Reading a nanobody interface one round of edits at a time

The target was a DUF7736 domain-containing protein.

Target sequence: MSKRLTKEQAIIVTGFTGRTACGFSLFHEDVEKRLGRPVWTHEFGNKEFSEQLRDLYREDYLAICYSEEEAE

Starting nanobody, numbered sequentially along the chain: EVQLLESGGGEVQPGGSLRLSCAASGFTVSTNNVSWYRQAPGKQREWVSVIERDGIIFYAESVKGRFTISRDNAKNTLYLQMSSLRAEDTAVYYCAKGPTSISDGDMYWGQGTLVTVKP

Here is the predicted structure of the unmutated complex.
Amino acid sequence: MSKRLTKEQAIIVTGFTGRTACGFSLFHEDVEKRLGRPVWTHEFGNKEFSEQLRDLYREDYLAICYSEEEAE
Amino acid sequence: EVQLLESGGGEVQPGGSLRLSCAASGFTVSTNNVSWYRQAPGKQREWVSVIERDGIIFYAESVKGRFTISRDNAKNTLYLQMSSLRAEDTAVYYCAKGPTSISDGDMYWGQGTLVTVKP
């Protein structure tokens, strides 16, 4: 059994936390799909864009967090 | 269920104008990122424009100044006003909605509407 994040979980962690959990190319592709536009690499260095990404991935991140309600 | 239905395509002379419409159902256009893409025969699908839910608009360089994206929130409809059309604009035009969560998986696409700019 793998102890690694799934591809999807790694994208979500990267987007919400800002800590790299997968290759940039994989993450970049998902961001472009969600935003519906091409995104240039230098945009990822912008603080406002990073905050936009955090909001973009927030609901997915919360859904993969441990929940005592679901454990019951 | 998410559905996107494009219309308004047709034949036009170079320099002419067309307005494409995309009727959306199953989601609200004003609270989503909605976009236009196009695919010419034998080419990869290319991005044309997006209007993001915050109202910010982006265009591909090749159409900037000639195409205008807009939405009518009351009709839940996305538009693409195309002017100064050129032969290279000939393509099937698709309306698209990006995924909002990992469970959505991928883009939602319409069936497309053909725009032909005659030589």

All structures and effects on binding described here were computed rather than measured.

Round 1 put isoleucine in place of Pro99 in the nanobody's CDR3 loop. The edit was expected to reduce affinity sharply. The proline had rested against target Lys33 and Arg34, whereas the variant could not be placed on the target with confidence. A greasy side chain that branches close to the backbone may fit poorly beside these charged residues. The starting design remained the baseline, the best design so far and the parent of the next variant.

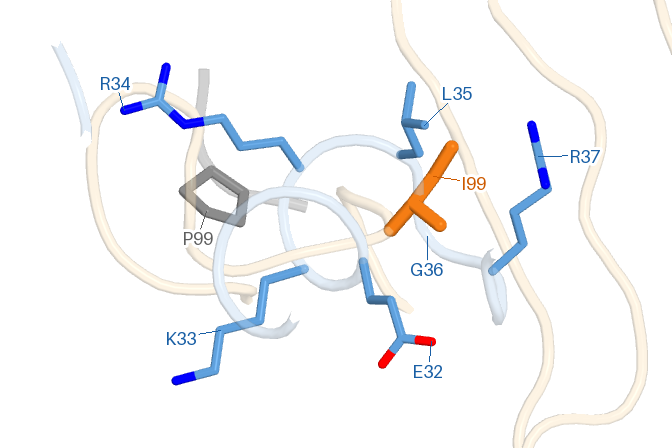
Isoleucine (orange) in place of Pro99 (gray), overlaid on the baseline pose near target Lys33 and Arg34 (blue). Throughout, dashed lines are the polar contacts of just the one model drawn; the description keeps to bonds found in a majority of the models.

Round 2 combined histidine in place of Ser35, histidine in place of Val50 and valine in place of Ile102. The variant ranked far lower and was dropped. In the baseline, Ser35 had grazed target Gly36, and Val50 had lain against target Gly36 and Arg37. Ile102 had touched target Glu8, Ile12 and Asp60, with a hydrogen bond from its backbone to the last. No reliable complex emerged for the variant. The histidines may have crowded the target's loop, or valine may have been too short, but the effects could not be separated.

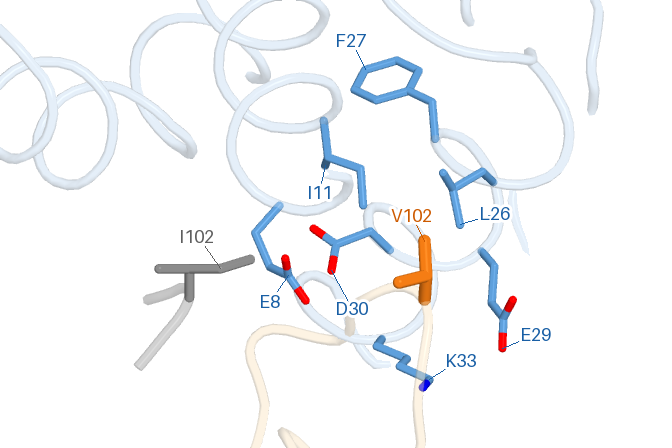
Valine in place of Ile102, overlaid on the baseline pose near target Glu8, Ile11 and Asp30.

Round 3 tried alanine in place of Gly98 and arginine in place of Asp106, both in CDR3. Affinity was expected to stay about the same, so the baseline stood. Glycine had only brushed target Lys33, while alanine leaned on target Arg34. Asp106 had formed a salt bridge, a pairing of opposite charges, with target Lys33, and the arginine found no lasting partner. Either a gain offset a loss or neither edit mattered much.

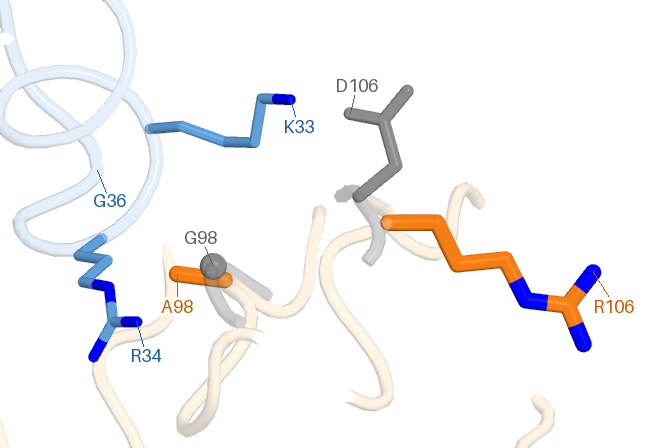
Alanine in place of Gly98 and arginine in place of Asp106, with target Lys33, Arg34 and Gly36.

Round 4 put arginine in place of Ser101 in CDR3. This variant was expected to be a stronger binder and became the baseline. Serine had scarcely reached target Arg34 and Asp60. Arginine lay against target Glu59 and Asp60 and formed salt bridges with both, and the backbone of the nanobody's Thr100 gained a hydrogen bond to target Arg34. Because the edit came alone, the gain could be assigned to it. The likely reason was that a long, positive side chain could reach two neighboring acids on a target helix.

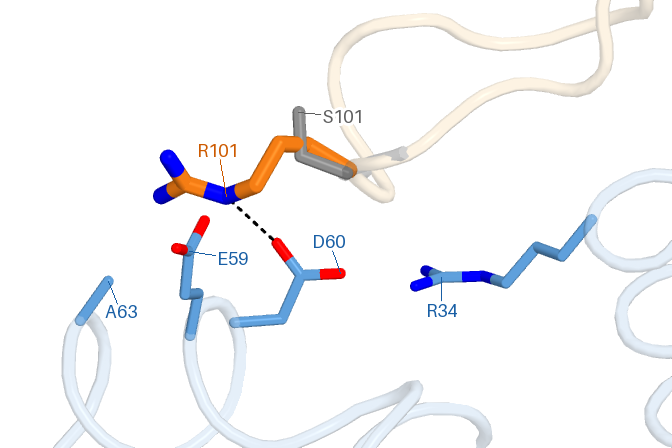
Arginine in place of Ser101, with target Arg34, Glu59 and Asp60.

Round 5 paired phenylalanine in place of Ser35 with isoleucine in place of Thr100. The calculation strongly disfavored the pair, and neither was kept. Ser35, in CDR1, had been at the edge of contact with target Gly36, and Thr100 had bonded to target Arg34 through its backbone. Isoleucine could in principle make the same bond, which cast some suspicion on the bulky phenylalanine. Without a trustworthy model of the bound variant, that remained a guess.

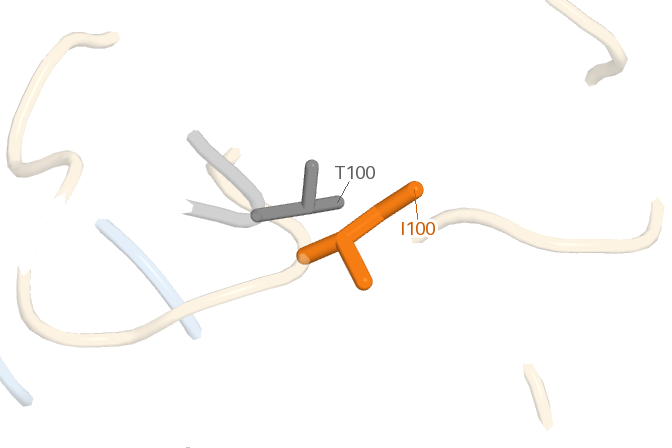
Isoleucine in place of Thr100, overlaid on the baseline pose, with no target residue near enough to draw.

Round 6 introduced leucine in place of Glu52, tyrosine in place of Phe58 and glutamate in place of Asp104. Together they were expected to enhance affinity, and all three entered the baseline. In CDR2, position 52 gave up a salt bridge with target Arg37 for nonpolar contact with target Leu35. Tyrosine lay against target Arg37 as phenylalanine had, and position 104 had no steady partner before or after. Covering a leucine can be worth more than a salt bridge that competes with water, which might explain the gain, although no edit was tested alone.

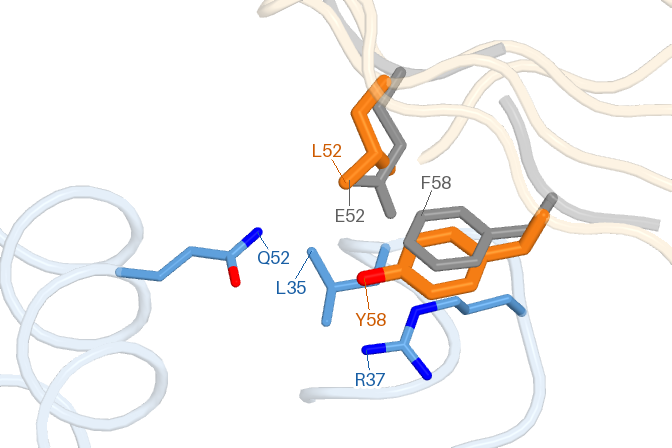
Leucine in place of Glu52 and tyrosine in place of Phe58, with target Leu35, Arg37 and Gln52.

Round 7 put methionine in place of Asn33 and tyrosine in place of Arg101. The result was expected to be a much weaker binder, leaving the baseline unchanged. Asn33, in CDR1, had hydrogen-bonded to the backbone of target Arg34, and Arg101 had paired with target Glu59 and Asp60. The variant's placement was uncertain, but chemistry suggested two possible losses: methionine lacks asparagine's hydrogen-bonding amide, and tyrosine has no positive charge to offer the acids.

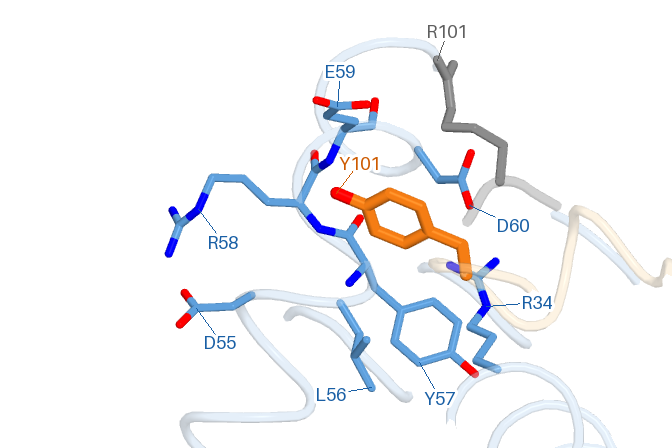
Tyrosine in place of Arg101, overlaid on the baseline pose near target Arg34, Glu59 and Asp60.

Round 8 tried lysine in place of Pro99 and aspartate in place of Glu104, the latter restoring the starting residue. The variant ranked higher and took over as the baseline. Lysine kept proline's contacts with target Lys33 and Arg34 and added a salt bridge to target Asp30. It also made a hydrogen bond between its own backbone and that of target Lys33. Elsewhere, the nanobody's Met107 reached target Gly36, while Arg101 and Asp106 fitted less closely against target Asp60 and Lys33, respectively, but kept their salt bridges. Position 104 still had no steady contact, so lysine was the more plausible contributor, despite sitting near the like charge of target Arg34.

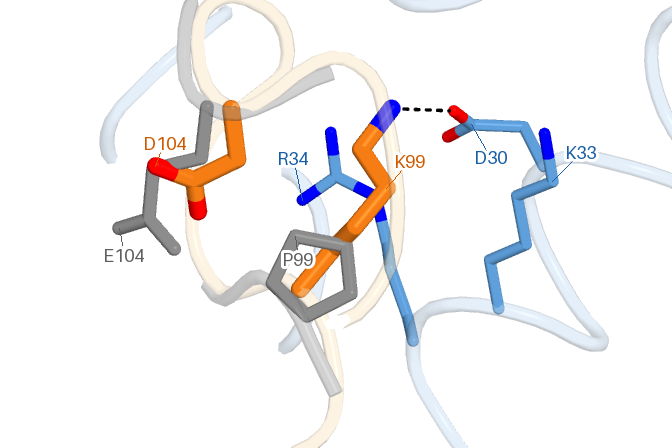
Lysine in place of Pro99 and aspartate in place of Glu104, with target Asp30, Lys33 and Arg34.

Round 9 brought tryptophan in place of Lys99 and glutamine in place of Met107. These edits were expected to hurt badly and were discarded. No dependable bound structure was obtained. Tryptophan could not have replaced the salt bridge from Lys99 to target Asp30, and the more polar glutamine may have been a poor substitute where methionine had rested on target Lys33 and Gly36.

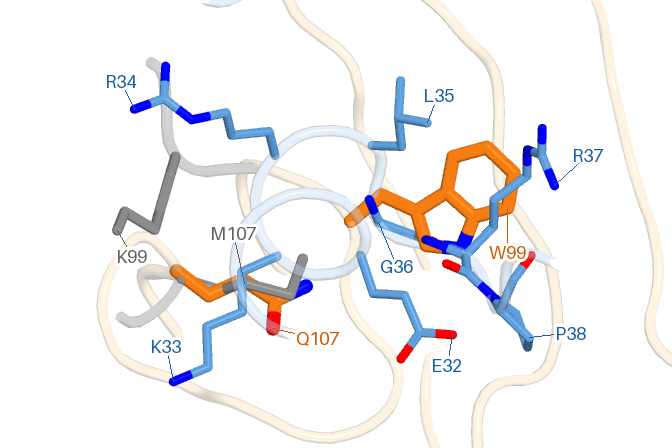
Tryptophan in place of Lys99 and glutamine in place of Met107, overlaid on the baseline pose near target Lys33, Arg34 and Gly36.

Round 10 tested alanine in place of Gly98 on its own. It ranked about level with the baseline and was not adopted. Where glycine had skimmed target Lys33 and Arg34, alanine again settled against Arg34. The nanobody's Arg101 regained close contact with target Asp60, but its Asn33 lost touch with target Leu35. There was apparently room for a methyl group here, though filling it brought no net benefit.

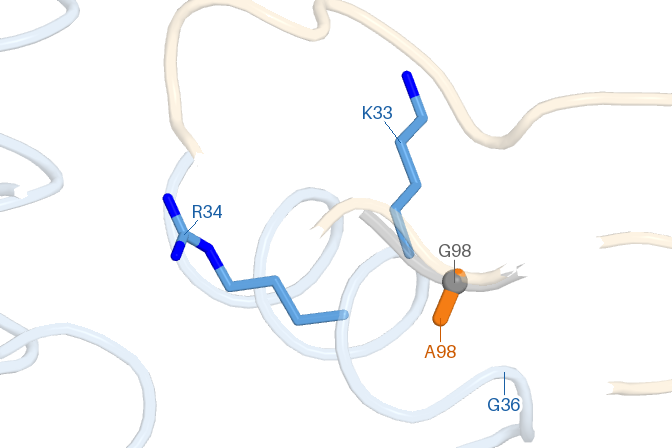
Alanine in place of Gly98, with target Lys33, Arg34 and Gly36.

Round 11 put tyrosine in place of Leu52 and asparagine in place of Ile102. The pair was expected to reduce affinity greatly, and the baseline held. By then Leu52 made only glancing contact with target Leu35, whereas Ile102 nestled among target Glu8, Ile11, Ile12 and Asp60. The variant had no convincing bound arrangement. A polar amide would probably suit the target's two isoleucines poorly, though the larger ring at position 52 could also have interfered.

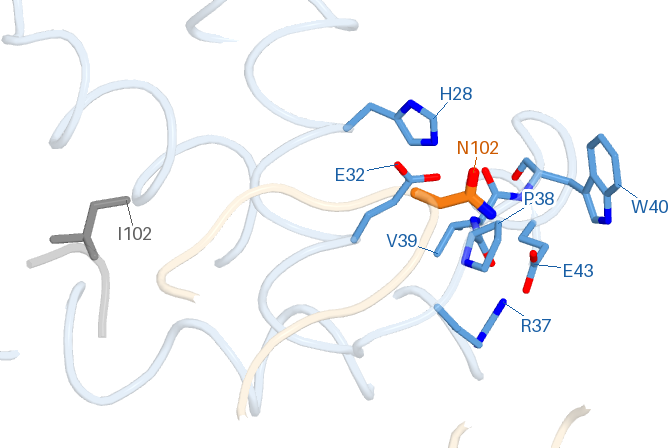
Asparagine in place of Ile102, overlaid on the baseline pose near target His28, Glu32 and Trp40.

Round 12 combined serine in place of Lys99 with leucine in place of Ile102. This variant ranked far lower and was set aside. Serine kept the backbone hydrogen bond with target Lys33 but lost the salt bridge to target Asp30 and the snug fit against target Lys33 and Arg34. Leucine kept the backbone bond to target Asp60 and still touched target Glu8 and Ile11, but no longer lay against Ile12 or Asp60. The nanobody's Gly105 gained a backbone bond to target Lys33, while its Asp106 lost the salt bridge there. Both edited positions retained their backbone bonds, which suggested that side-chain charge, shape or both made the difference.

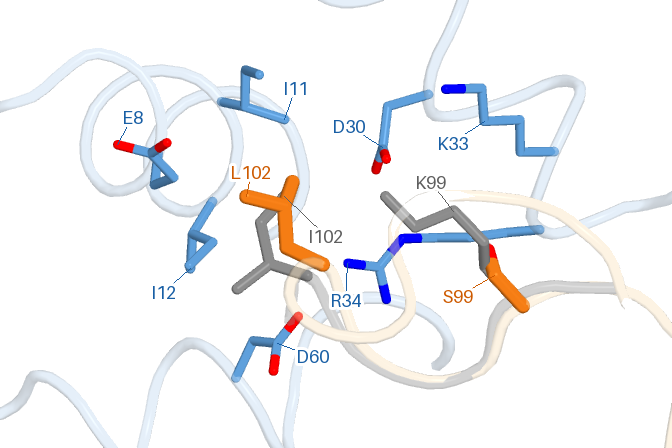
Serine in place of Lys99 and leucine in place of Ile102, with target Ile11, Ile12, Asp30, Lys33 and Asp60.

Round 13 tried lysine in place of Ser35 and tyrosine in place of Gly98. The edits were heavily disfavored by the calculation and went no further. Both original residues were small and just within reach of the target, Ser35 by its Gly36 and Gly98 by its Lys33 and Arg34. The new contacts could not be established, but large side chains in such close quarters may have held the proteins apart.

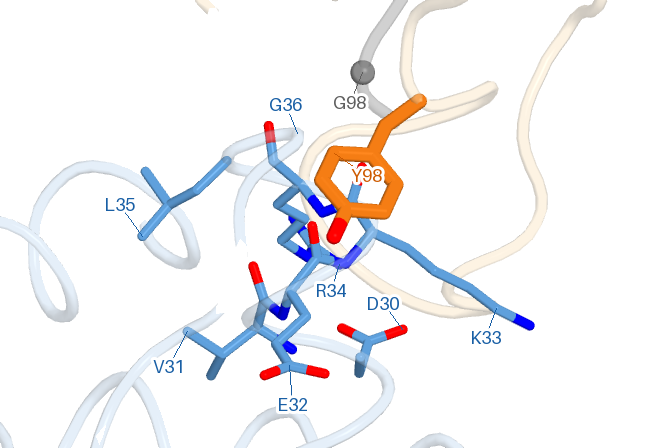
Tyrosine in place of Gly98, overlaid on the baseline pose near target Asp30, Lys33 and Arg34.

Round 14 introduced lysine in place of Val50 and glutamine in place of Met107. A far weaker binder was expected, so the baseline stayed. Val50 had covered target Gly36 and Arg37, and Met107 had covered target Lys33 and Gly36. With no credible complex to inspect, one reading was that lysine brought an unwelcome positive charge toward target Arg37. Glutamine had also featured in round 9, but never alone, so its share was unknown.

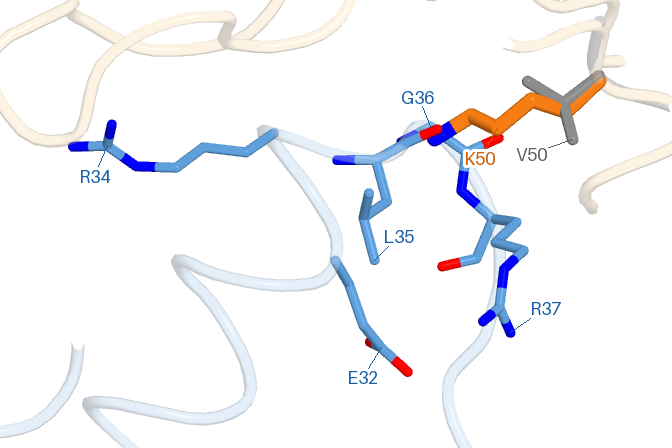
Lysine in place of Val50, overlaid on the baseline pose near target Leu35, Gly36 and Arg37.

Round 15 put lysine in place of Thr100. The edit was expected neither to help nor to hurt appreciably, and threonine was retained. Both residues hydrogen-bonded to target Arg34 through the backbone, which probably explained why such different side chains were interchangeable.

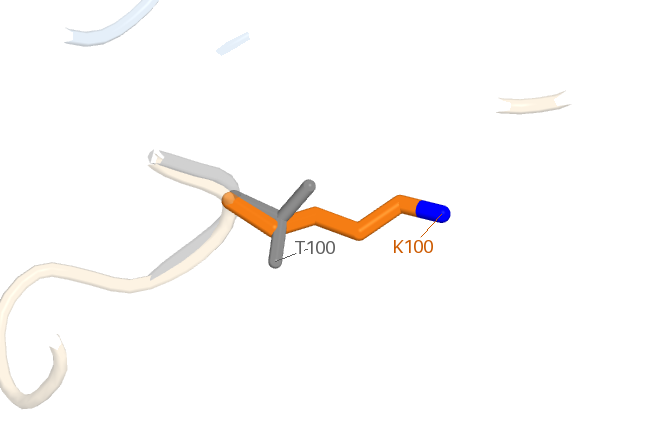
Lysine in place of Thr100, with no target residue near enough to draw.

Round 16 combined phenylalanine in place of Leu52, glycine in place of Arg101 and isoleucine in place of Asp106. The variant ranked far below the baseline and was not kept. Its position on the target was unresolved. Leu52 had lightly touched target Leu35, while Arg101 had formed salt bridges with target Glu59 and Asp60, and Asp106 with target Lys33. Losing the arginine seemed the likeliest cause in light of rounds 3 and 4, but the other edits could not be cleared.

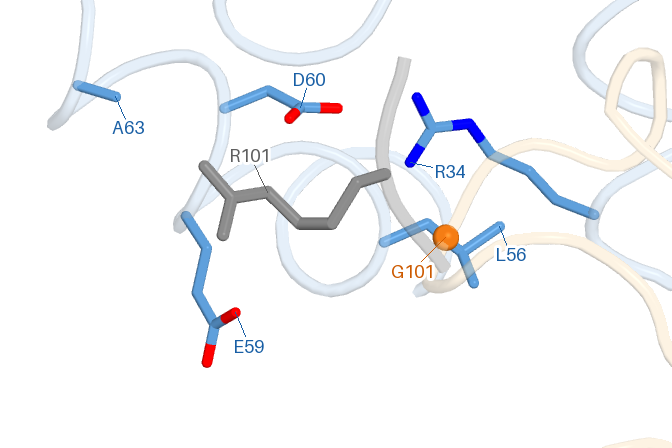
Glycine in place of Arg101, overlaid on the baseline pose near target Arg34, Glu59 and Asp60.

The best design overall was the baseline set in round 8. It carried leucine in place of Glu52, tyrosine in place of Phe58, lysine in place of Pro99 and arginine in place of Ser101. It was expected to be a much stronger binder than the starting nanobody, and its interface was modelled with confidence.

Final nanobody: EVQLLESGGGEVQPGGSLRLSCAASGFTVSTNNVSWYRQAPGKQREWVSVILRDGIIYYAESVKGRFTISRDNAKNTLYLQMSSLRAEDTAVYYCAKGKTRISDGDMYWGQGTLVTVKP

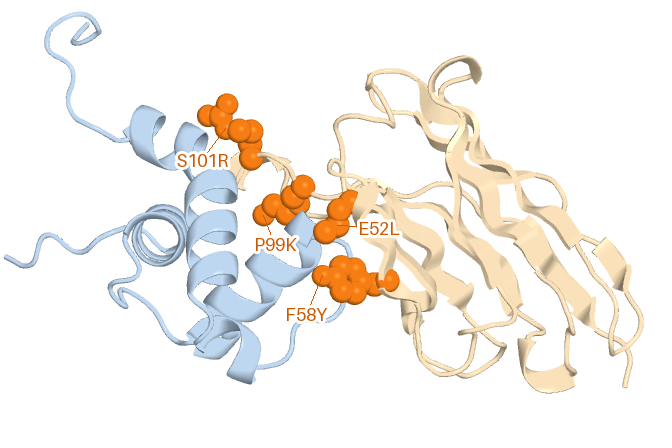
The whole final complex, with the target pale blue, the nanobody pale orange and the side chains that differ from the start as orange spheres.

For this target, the predictions favored a CDR3 with long, positive side chains facing acids: lysine at 99 for target Asp30, and arginine at 101 for target Glu59 and Asp60. They also favored designs that kept isoleucine at 102 against target Ile11 and Ile12, and methionine at 107 against target Lys33 and Gly36. Along the target's stretch from Arg34 to Pro38, the preferred design offered uncharged partners. Its Asn33 and framework Trp47 hydrogen-bonded to the target backbone, Val50 and an aromatic ring at 58 met target Arg37, and Leu52 lay near target Leu35.

The calculation tolerated alanine at nanobody position 98, lysine at 100 and, alongside that alanine, arginine at 106. It disfavored isoleucine at 99. It also disfavored variants with large side chains at 35, 50 or 98, or without Lys99, Arg101 or Ile102 once these were in place, although those warnings all came from combined edits.